# Reshaping a nanobody against a Helicobacter pylori prolyl isomerase

Target, the peptidyl-prolyl cis-trans isomerase of Helicobacter pylori: MMDPIKTYEIKEEELAKTAYATIKTNKGNIALELFYKDAPQAVSNFVTLAKEGFYNGLNFHRVIAGFVAQGGCPYGTGTGGPGHRIKCEVAHNPNKHKRGSISMAHAGRDTGGSQFFLCFVDLPHLDGEHTVFGKITSAEGLSVLDKIKQGDIIESVVFSSSL

Starting binder, a nanobody of 122 residues: QVQLVESGGALVQPGGSLRLSCAASGFDSETLAMRWYRQAPGKEREWVAGILILTGLPSYEDSVEGRFTISRDDARNTVYLQMNSLKPEDTAVYYCTKMGLDFSTGPVKFYWGQGTQVTVSS

Here is the predicted structure of the unmutated complex.
Amino acid sequence: MMDPIKTYEIKEEELAKTAYATIKTNKGNIALELFYKDAPQAVSNFVTLAKEGFYNGLNFHRVIAGFVAQGGCPYGTGTGGPGHRIKCEVAHNPNKHKRGSISMAHAGRDTGGSQFFLCFVDLPHLDGEHTVFGKITSAEGLSVLDKIKQGDIIESVVFSSSL
Amino acid sequence: QVQLVESGGALVQPGGSLRLSCAASGFDSETLAMRWYRQAPGKEREWVAGILILTGLPSYEDSVEGRFTISRDDARNTVYLQMNSLKPEDTAVYYCTKMGLDFSTGPVKFYWGQGTQVTVSS
């Protein structure tokens, strides 16, 4: 039986209070801008799970040089999610997969749960297929991304309304 | 229902050691992770350490890495936090938590113990 689709009804003005995120890792901090206007469901899902502590202590279980660093699986294996899925937000989303983009992992349209990936390089072949919901905001964050290896840890995710 | 009971909190001098225990009982969901959080007076609760149940992968917040060790005893259904080289900054109520997946509802659930006080002072 497929997990149920969850649809968030968090208002845009509330999402603005969590417009920025920092993924704290054992390799350093990755500061992100979240595209809450373009991908409100992916952003709502990420923020809600993170505030509940879902991501604390999870790993980057799949890291492929020159491609992506993928994490957010509660099993640590890539096979799990949060018990629900969200719809893809690609039709009216102008954001493309560039180096430093954060995007929803899935096993087909509308199957994303908790897993996400950070792009090491531009990945135009993923545009229109995966929801880009944010980007790394700094050279320091990109440097930390470049150090992420398979097995590295998401320690926590914190939010703010501004950089 | 799921119950988490922490024990082992105490008053200890800086540089000392403590071992916290969290005995889990009850089962109504798949256990995904067991974790320790702490909350100092006037501060928000913070994640300290966790262990993924399927793989056994431990993880730690930077300020405790190398000093604290999380482990589990499957036979006793218990999770431990060995805390060495304790500092006054480690003073907090420590909470054992469980992240579980309820088979019937789909969304993950979070369970919290009542906490155990750790005080590090001269």

The site consists mostly of target loops, which carry Phe54, Asn56, Pro74, Tyr75 and Pro82, alongside strand residues such as Leu58 and Ile153. The nanobody meets it with all three CDR loops and part of its framework. Numbering runs sequentially along each chain and follows no antibody scheme. All structures and outcomes here are computed predictions, untested by experiment.

## Step 1: E30I + L54Y + V108Y

Q: Binder Glu30 hydrogen-bonds to target Tyr75, which binder Leu54 also touches. Binder Val108 lies against target Phe54 and Pro82. What happens when all three change?

A: Predicted affinity is far lower, and the starting design stays. No reliable pose emerges, so contacts cannot show which substitution is responsible.

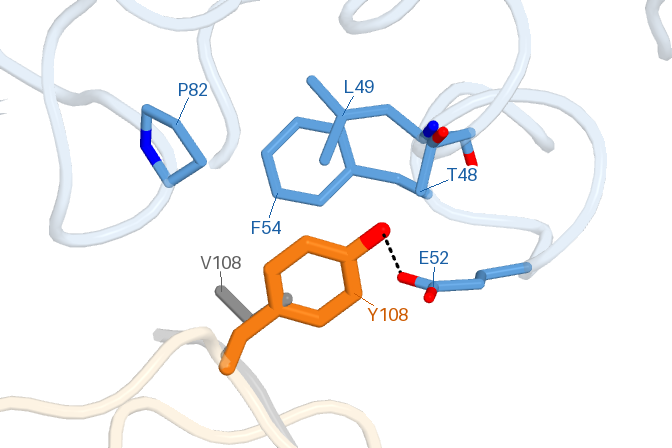
V108Y near target Phe54 and Pro82, with the old side chain gray, the new one orange and target residues blue. Here and below, any dashes link polar atoms that lie close in one sampled model; the text follows the consensus of the predictions, so the two can differ.

## Step 2: R35H + L54I + F110W

Q: Binder Arg35 hydrogen-bonds to the target backbone at Gly53, Phe54 and Asn56. Binder Leu54 rests on target Tyr75, and binder Phe110 on target Glu52 and Phe54. How do their replacements fare?

A: They are predicted to be tolerated, with no gain, and are not kept. Binder His35 only grazes target Asn56, while binder Thr55, Leu101 and Pro107 gain packing. Gains and losses may cancel.

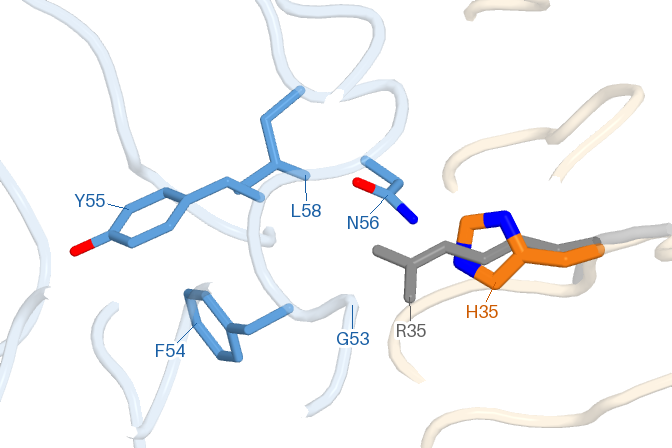
R35H beside target Gly53, Phe54 and Asn56.

## Step 3: P107R

Q: Pro107 in CDR3 brushes target Pro82 and Gly83. What does arginine do here?

A: It is predicted to bind better, giving a new best design so far. Binder Arg107 hardly touches target Pro82, so contacts do not explain the gain. Removing proline's backbone constraint may let the loop settle.

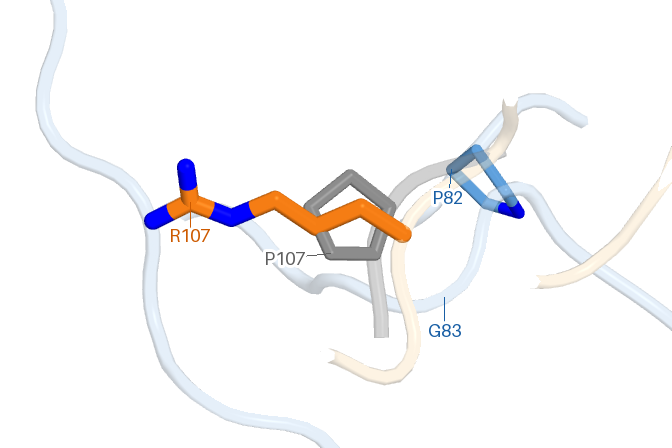
P107R beside target Pro82 and Gly83.

## Step 4: T55M + M99L + F110V

Q: Binder Thr55 skims target Tyr75 and Thr77, while binder Met99 and Phe110 both lean on target Phe54. What follows from exchanging them?

A: The set is predicted to destabilize the complex greatly and is dropped. Binder Leu99 keeps contact with target Phe54, but the smaller Val110 in CDR3 does not, and binder Glu30 loses target Tyr75. Poorer coverage of these rings may outweigh new packing elsewhere.

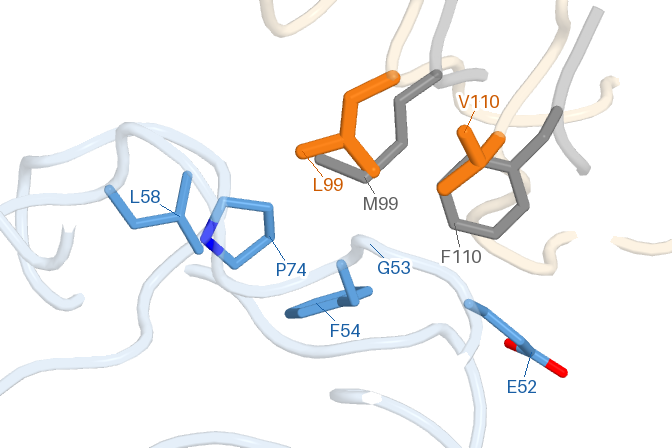
F110V and M99L near target Glu52, Phe54 and Pro74.

## Step 5: R35H + L54I + T55Y

Q: Binder Arg35 holds the target backbone, and binder Leu54 and Thr55 sit by target Tyr75. How do R35H and L54I behave alongside T55Y?

A: The design is predicted to bind far worse, has no dependable pose and is discarded. The bulky new tyrosine is a suspect, but this design also differs from step 2 at binder positions 107 and 110.

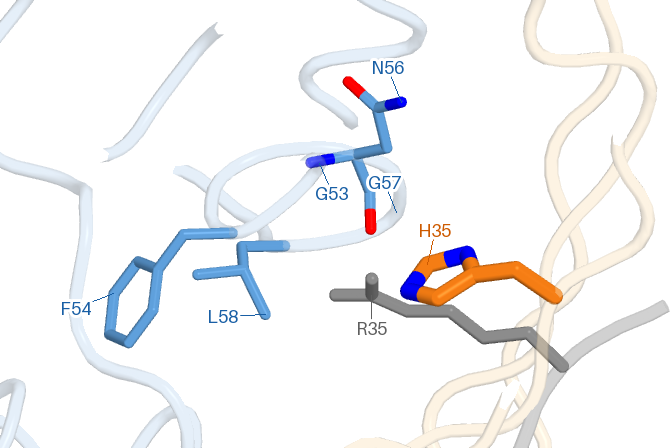
R35H among target Gly53, Phe54, Asn56 and Leu58.

## Step 6: R35L + S59I + G106H

Q: Like binder Arg35, Ser59 in CDR2 hydrogen-bonds to the target backbone, in its case at Gly57. Binder Gly106 grazes target Pro82 and Gly83. What if all three are replaced?

A: The combination is predicted to be severely damaging and is set aside. Its pose is uncertain, though leucine and isoleucine cannot make side-chain hydrogen bonds, which plausibly contributes.

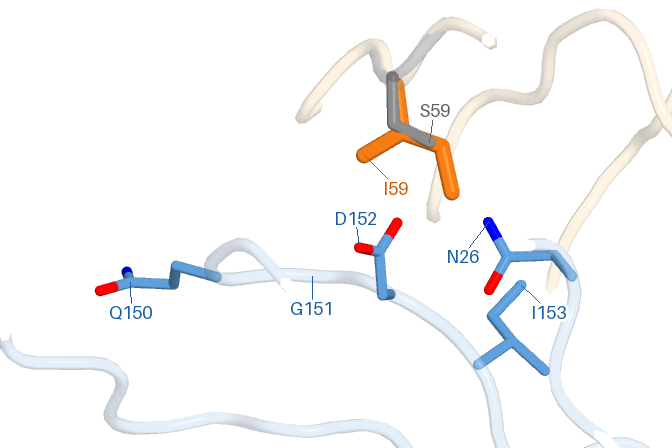
S59I near target Asn26 and Ile153, with the old binder laid onto the new pose.

## Step 7: L101R

Q: Leu101 in CDR3 lightly touches target Tyr75, Pro82 and Gly83. How does a longer, charged side chain compare?

A: Predicted affinity is higher, and L101R joins P107R. Binder Arg101 makes only light contact, but binder Met99 now reaches target Pro74, and binder Phe110 target Gly53. The benefit may lie in how CDR3 sits.

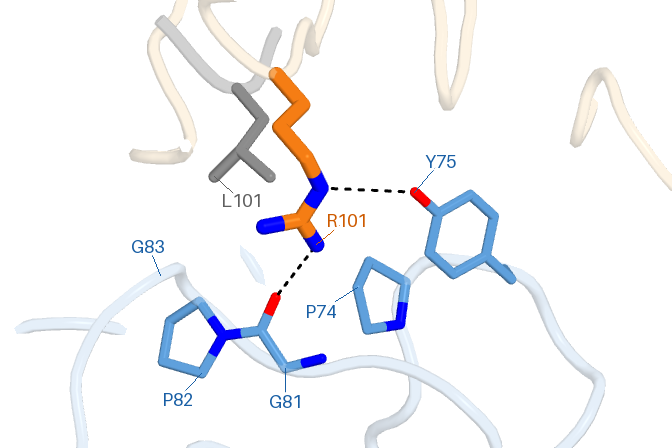
L101R near target Tyr75, Gly81 and Gly83.

## Step 8: R101E

Q: Binder Arg101 skirts target Tyr75, Gly81 and Gly83. What does reversing its charge do?

A: Glutamate is predicted to bind worse, so arginine stays. Binder Glu101 hydrogen-bonds to target Tyr75, but binder Glu30 loses that residue and binder Met99 leaves target Phe54. The two glutamates may compete for one tyrosine.

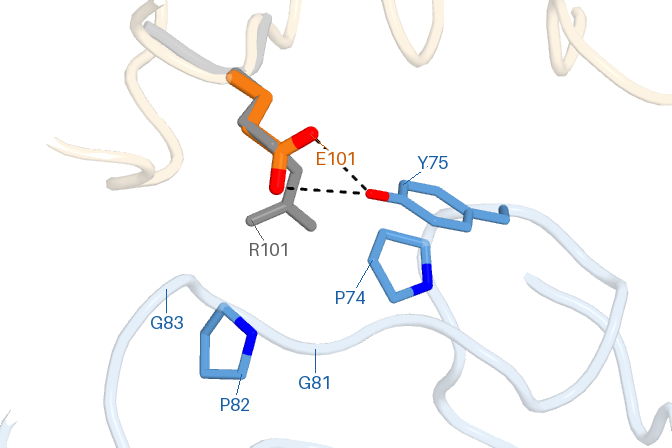
R101E near target Pro74, Tyr75 and Gly81.

## Step 9: R35L

Q: Arg35 in CDR1 bonds to the backbone of target Gly53, Phe54 and Asn56. What does leucine do as a lone substitution?

A: It is predicted to destabilize the complex and is rejected. Those hydrogen bonds vanish, and binder Met99 loses target Phe54 and Pro74. Arginine's long, hydrogen-donating side chain probably suits this backbone and steadies nearby packing.

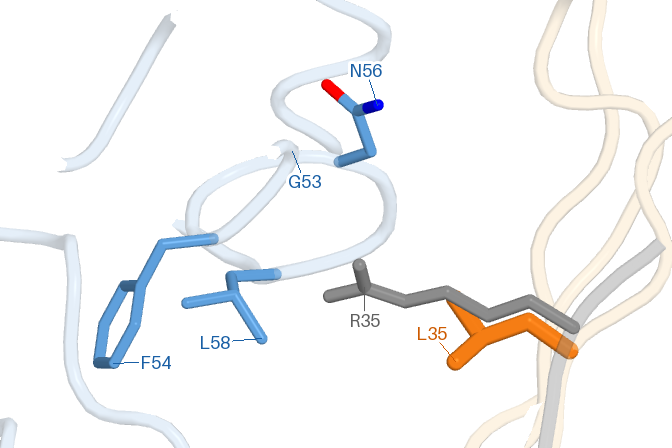
R35L beside target Gly53, Phe54 and Asn56.

## Step 10: V108M

Q: Binder Val108 rests on target Phe54 and Pro82, sharing a backbone hydrogen bond with the proline. How does methionine fare?

A: Predicted affinity is about unchanged, and valine stays. Methionine touches both residues without the backbone bond, suggesting that nonpolar contact is the main need here.

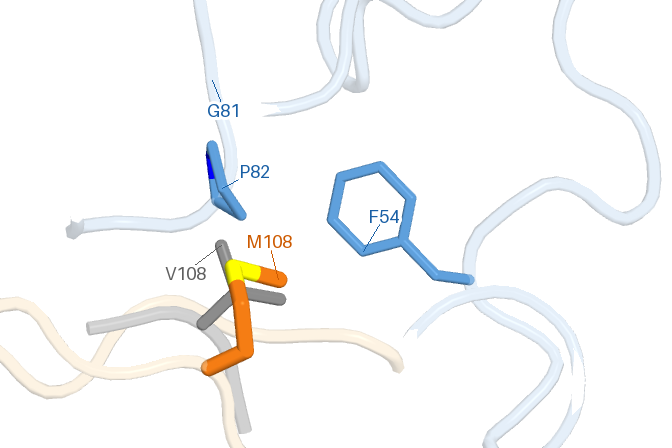
V108M beside target Phe54 and Pro82.

## Step 11: R101M

Q: Binder Arg101 lies loosely by target Tyr75, Gly81 and Gly83. What about a long but neutral replacement?

A: It is predicted to be tolerated, without advantage, so arginine remains. Binder Met101 settles against target Gly83, while binder Phe110 loses target Gly53. Length and flexibility may matter more than positive charge.

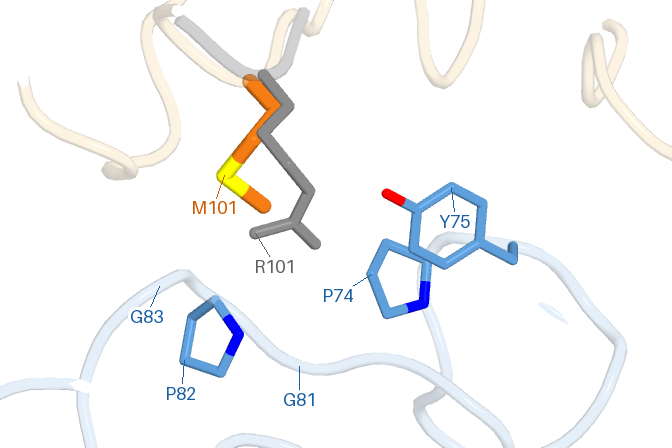
R101M near target Tyr75 and Gly83.

## Step 12: R107E

Q: Binder Arg107 now sits near target Lys6, which is also positive. What does glutamate bring?

A: The substitution is predicted to be slightly advantageous and is carried forward. Binder Glu107 only brushes target Pro82 and Gly83. It probably relieves repulsion while keeping the backbone freer than proline does.

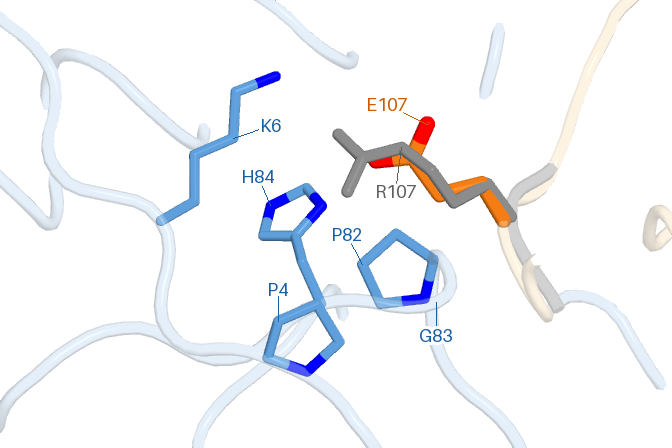
R107E near target Lys6, Pro82 and Gly83.

## Step 13: D28T + L52I + P58L

Q: Binder Asp28 and Pro58 have no lasting target contact. Leu52 in CDR2 loosely borders target Gly57 to Asn59 and Pro74 to Gly76. What comes of changing them together?

A: Predicted affinity is slightly higher, and all three enter the best design so far. Binder Ile52 fits against target Leu58, Tyr75 and Gly76, while the other two still make no steady contact. Isoleucine's branching may fit better, although its effect is not isolated.

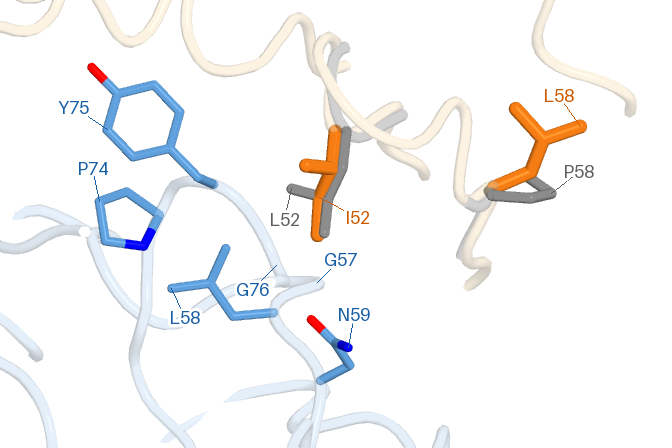
L52I and P58L with target Leu58, Tyr75 and Gly76.

## Step 14: V108Q

Q: Binder Val108 still lies against target Phe54 and Pro82. How does a polar amide behave there?

A: It is predicted to bind far worse, and valine is retained. Glutamine keeps those contacts and adds a hydrogen bond to the backbone of target Gly81, and binder Arg101 gains a salt bridge to target Asp3. Yet packing is lost at target Asn56 and Gly76. That loss, plus stripping water from an amide, may outweigh the new bonds.

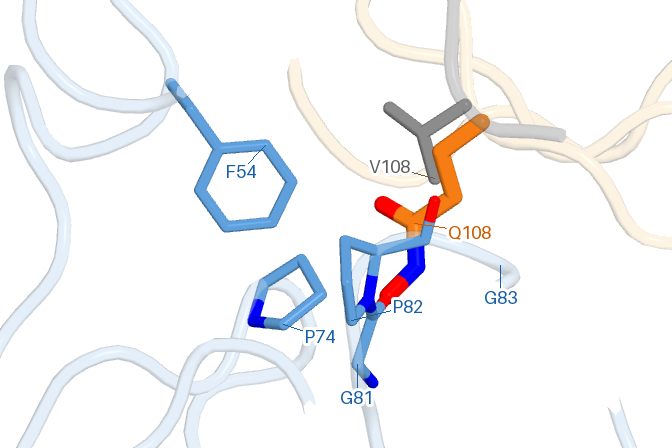
V108Q beside target Phe54, Gly81 and Pro82.

## Step 15: L58P + F103Y + E107P

Q: Binder Leu58 and Phe103 make no steady target contact, and binder Glu107 skims target Pro82 and Gly83. What happens when both prolines return, along with a tyrosine?

A: Predicted affinity is lower, and the set is not kept. The substituted positions make much the same contacts, but binder Leu32, Tyr37 and Ile52 lose packing on target Pro74, Asn56 and Gly76, respectively. An indirect effect of loop shape would agree with step 3, though no single cause is established.

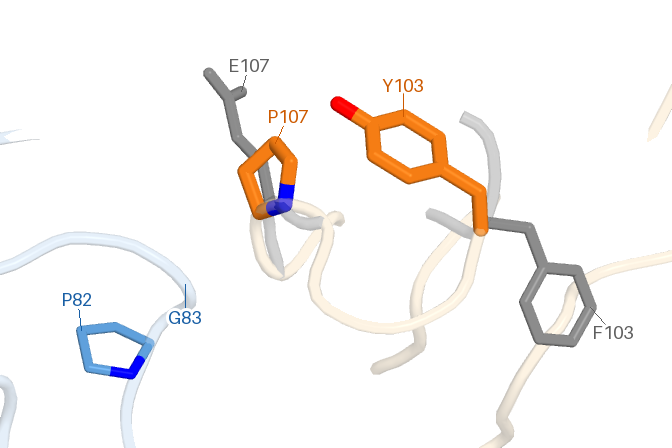
E107P and F103Y with target Pro82 and Gly83.

## D28T + L52I + P58L + L101R + P107E

The overall best design comes from step 13 and is predicted to bind far better than the start. In its confidently modelled interface, binder Arg101 hydrogen-bonds to target Tyr75 and the backbone of target Gly81.

Final sequence: QVQLVESGGALVQPGGSLRLSCAASGFTSETLAMRWYRQAPGKEREWVAGIIILTGLLSYEDSVEGRFTISRDDARNTVYLQMNSLKPEDTAVYYCTKMGRDFSTGEVKFYWGQGTQVTVSS

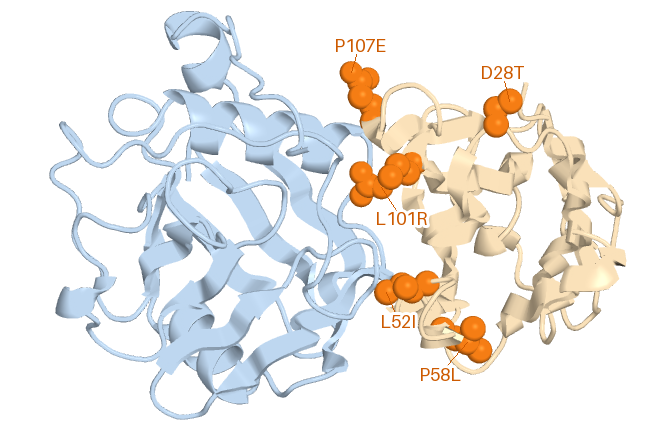
The whole final complex, with the target pale blue, the binder pale orange and side chains that differ from the start as orange spheres.

## What this target wants from a binder

The predictions favor nonpolar cover for target Phe54, supplied by binder Met99, Val108 and Phe110, with methionine also acceptable at 108. Around target Tyr75, they favor a hydrogen bond from binder Glu30 and aliphatic packing from binder Leu32, Ile52 and Leu54, though none of these is varied alone. Binder Arg35 and Tyr37 provide hydrogen bonds around target Asn56.

In CDR3, the predictions prefer a long, flexible, non-acidic residue at 101, and glutamate or arginine over proline at 107. They argue against leucine at binder position 35, glutamate at 101 and glutamine at 108. The latter two each add a hydrogen bond yet lower predicted affinity, so a new bond should be weighed against the packing lost around it.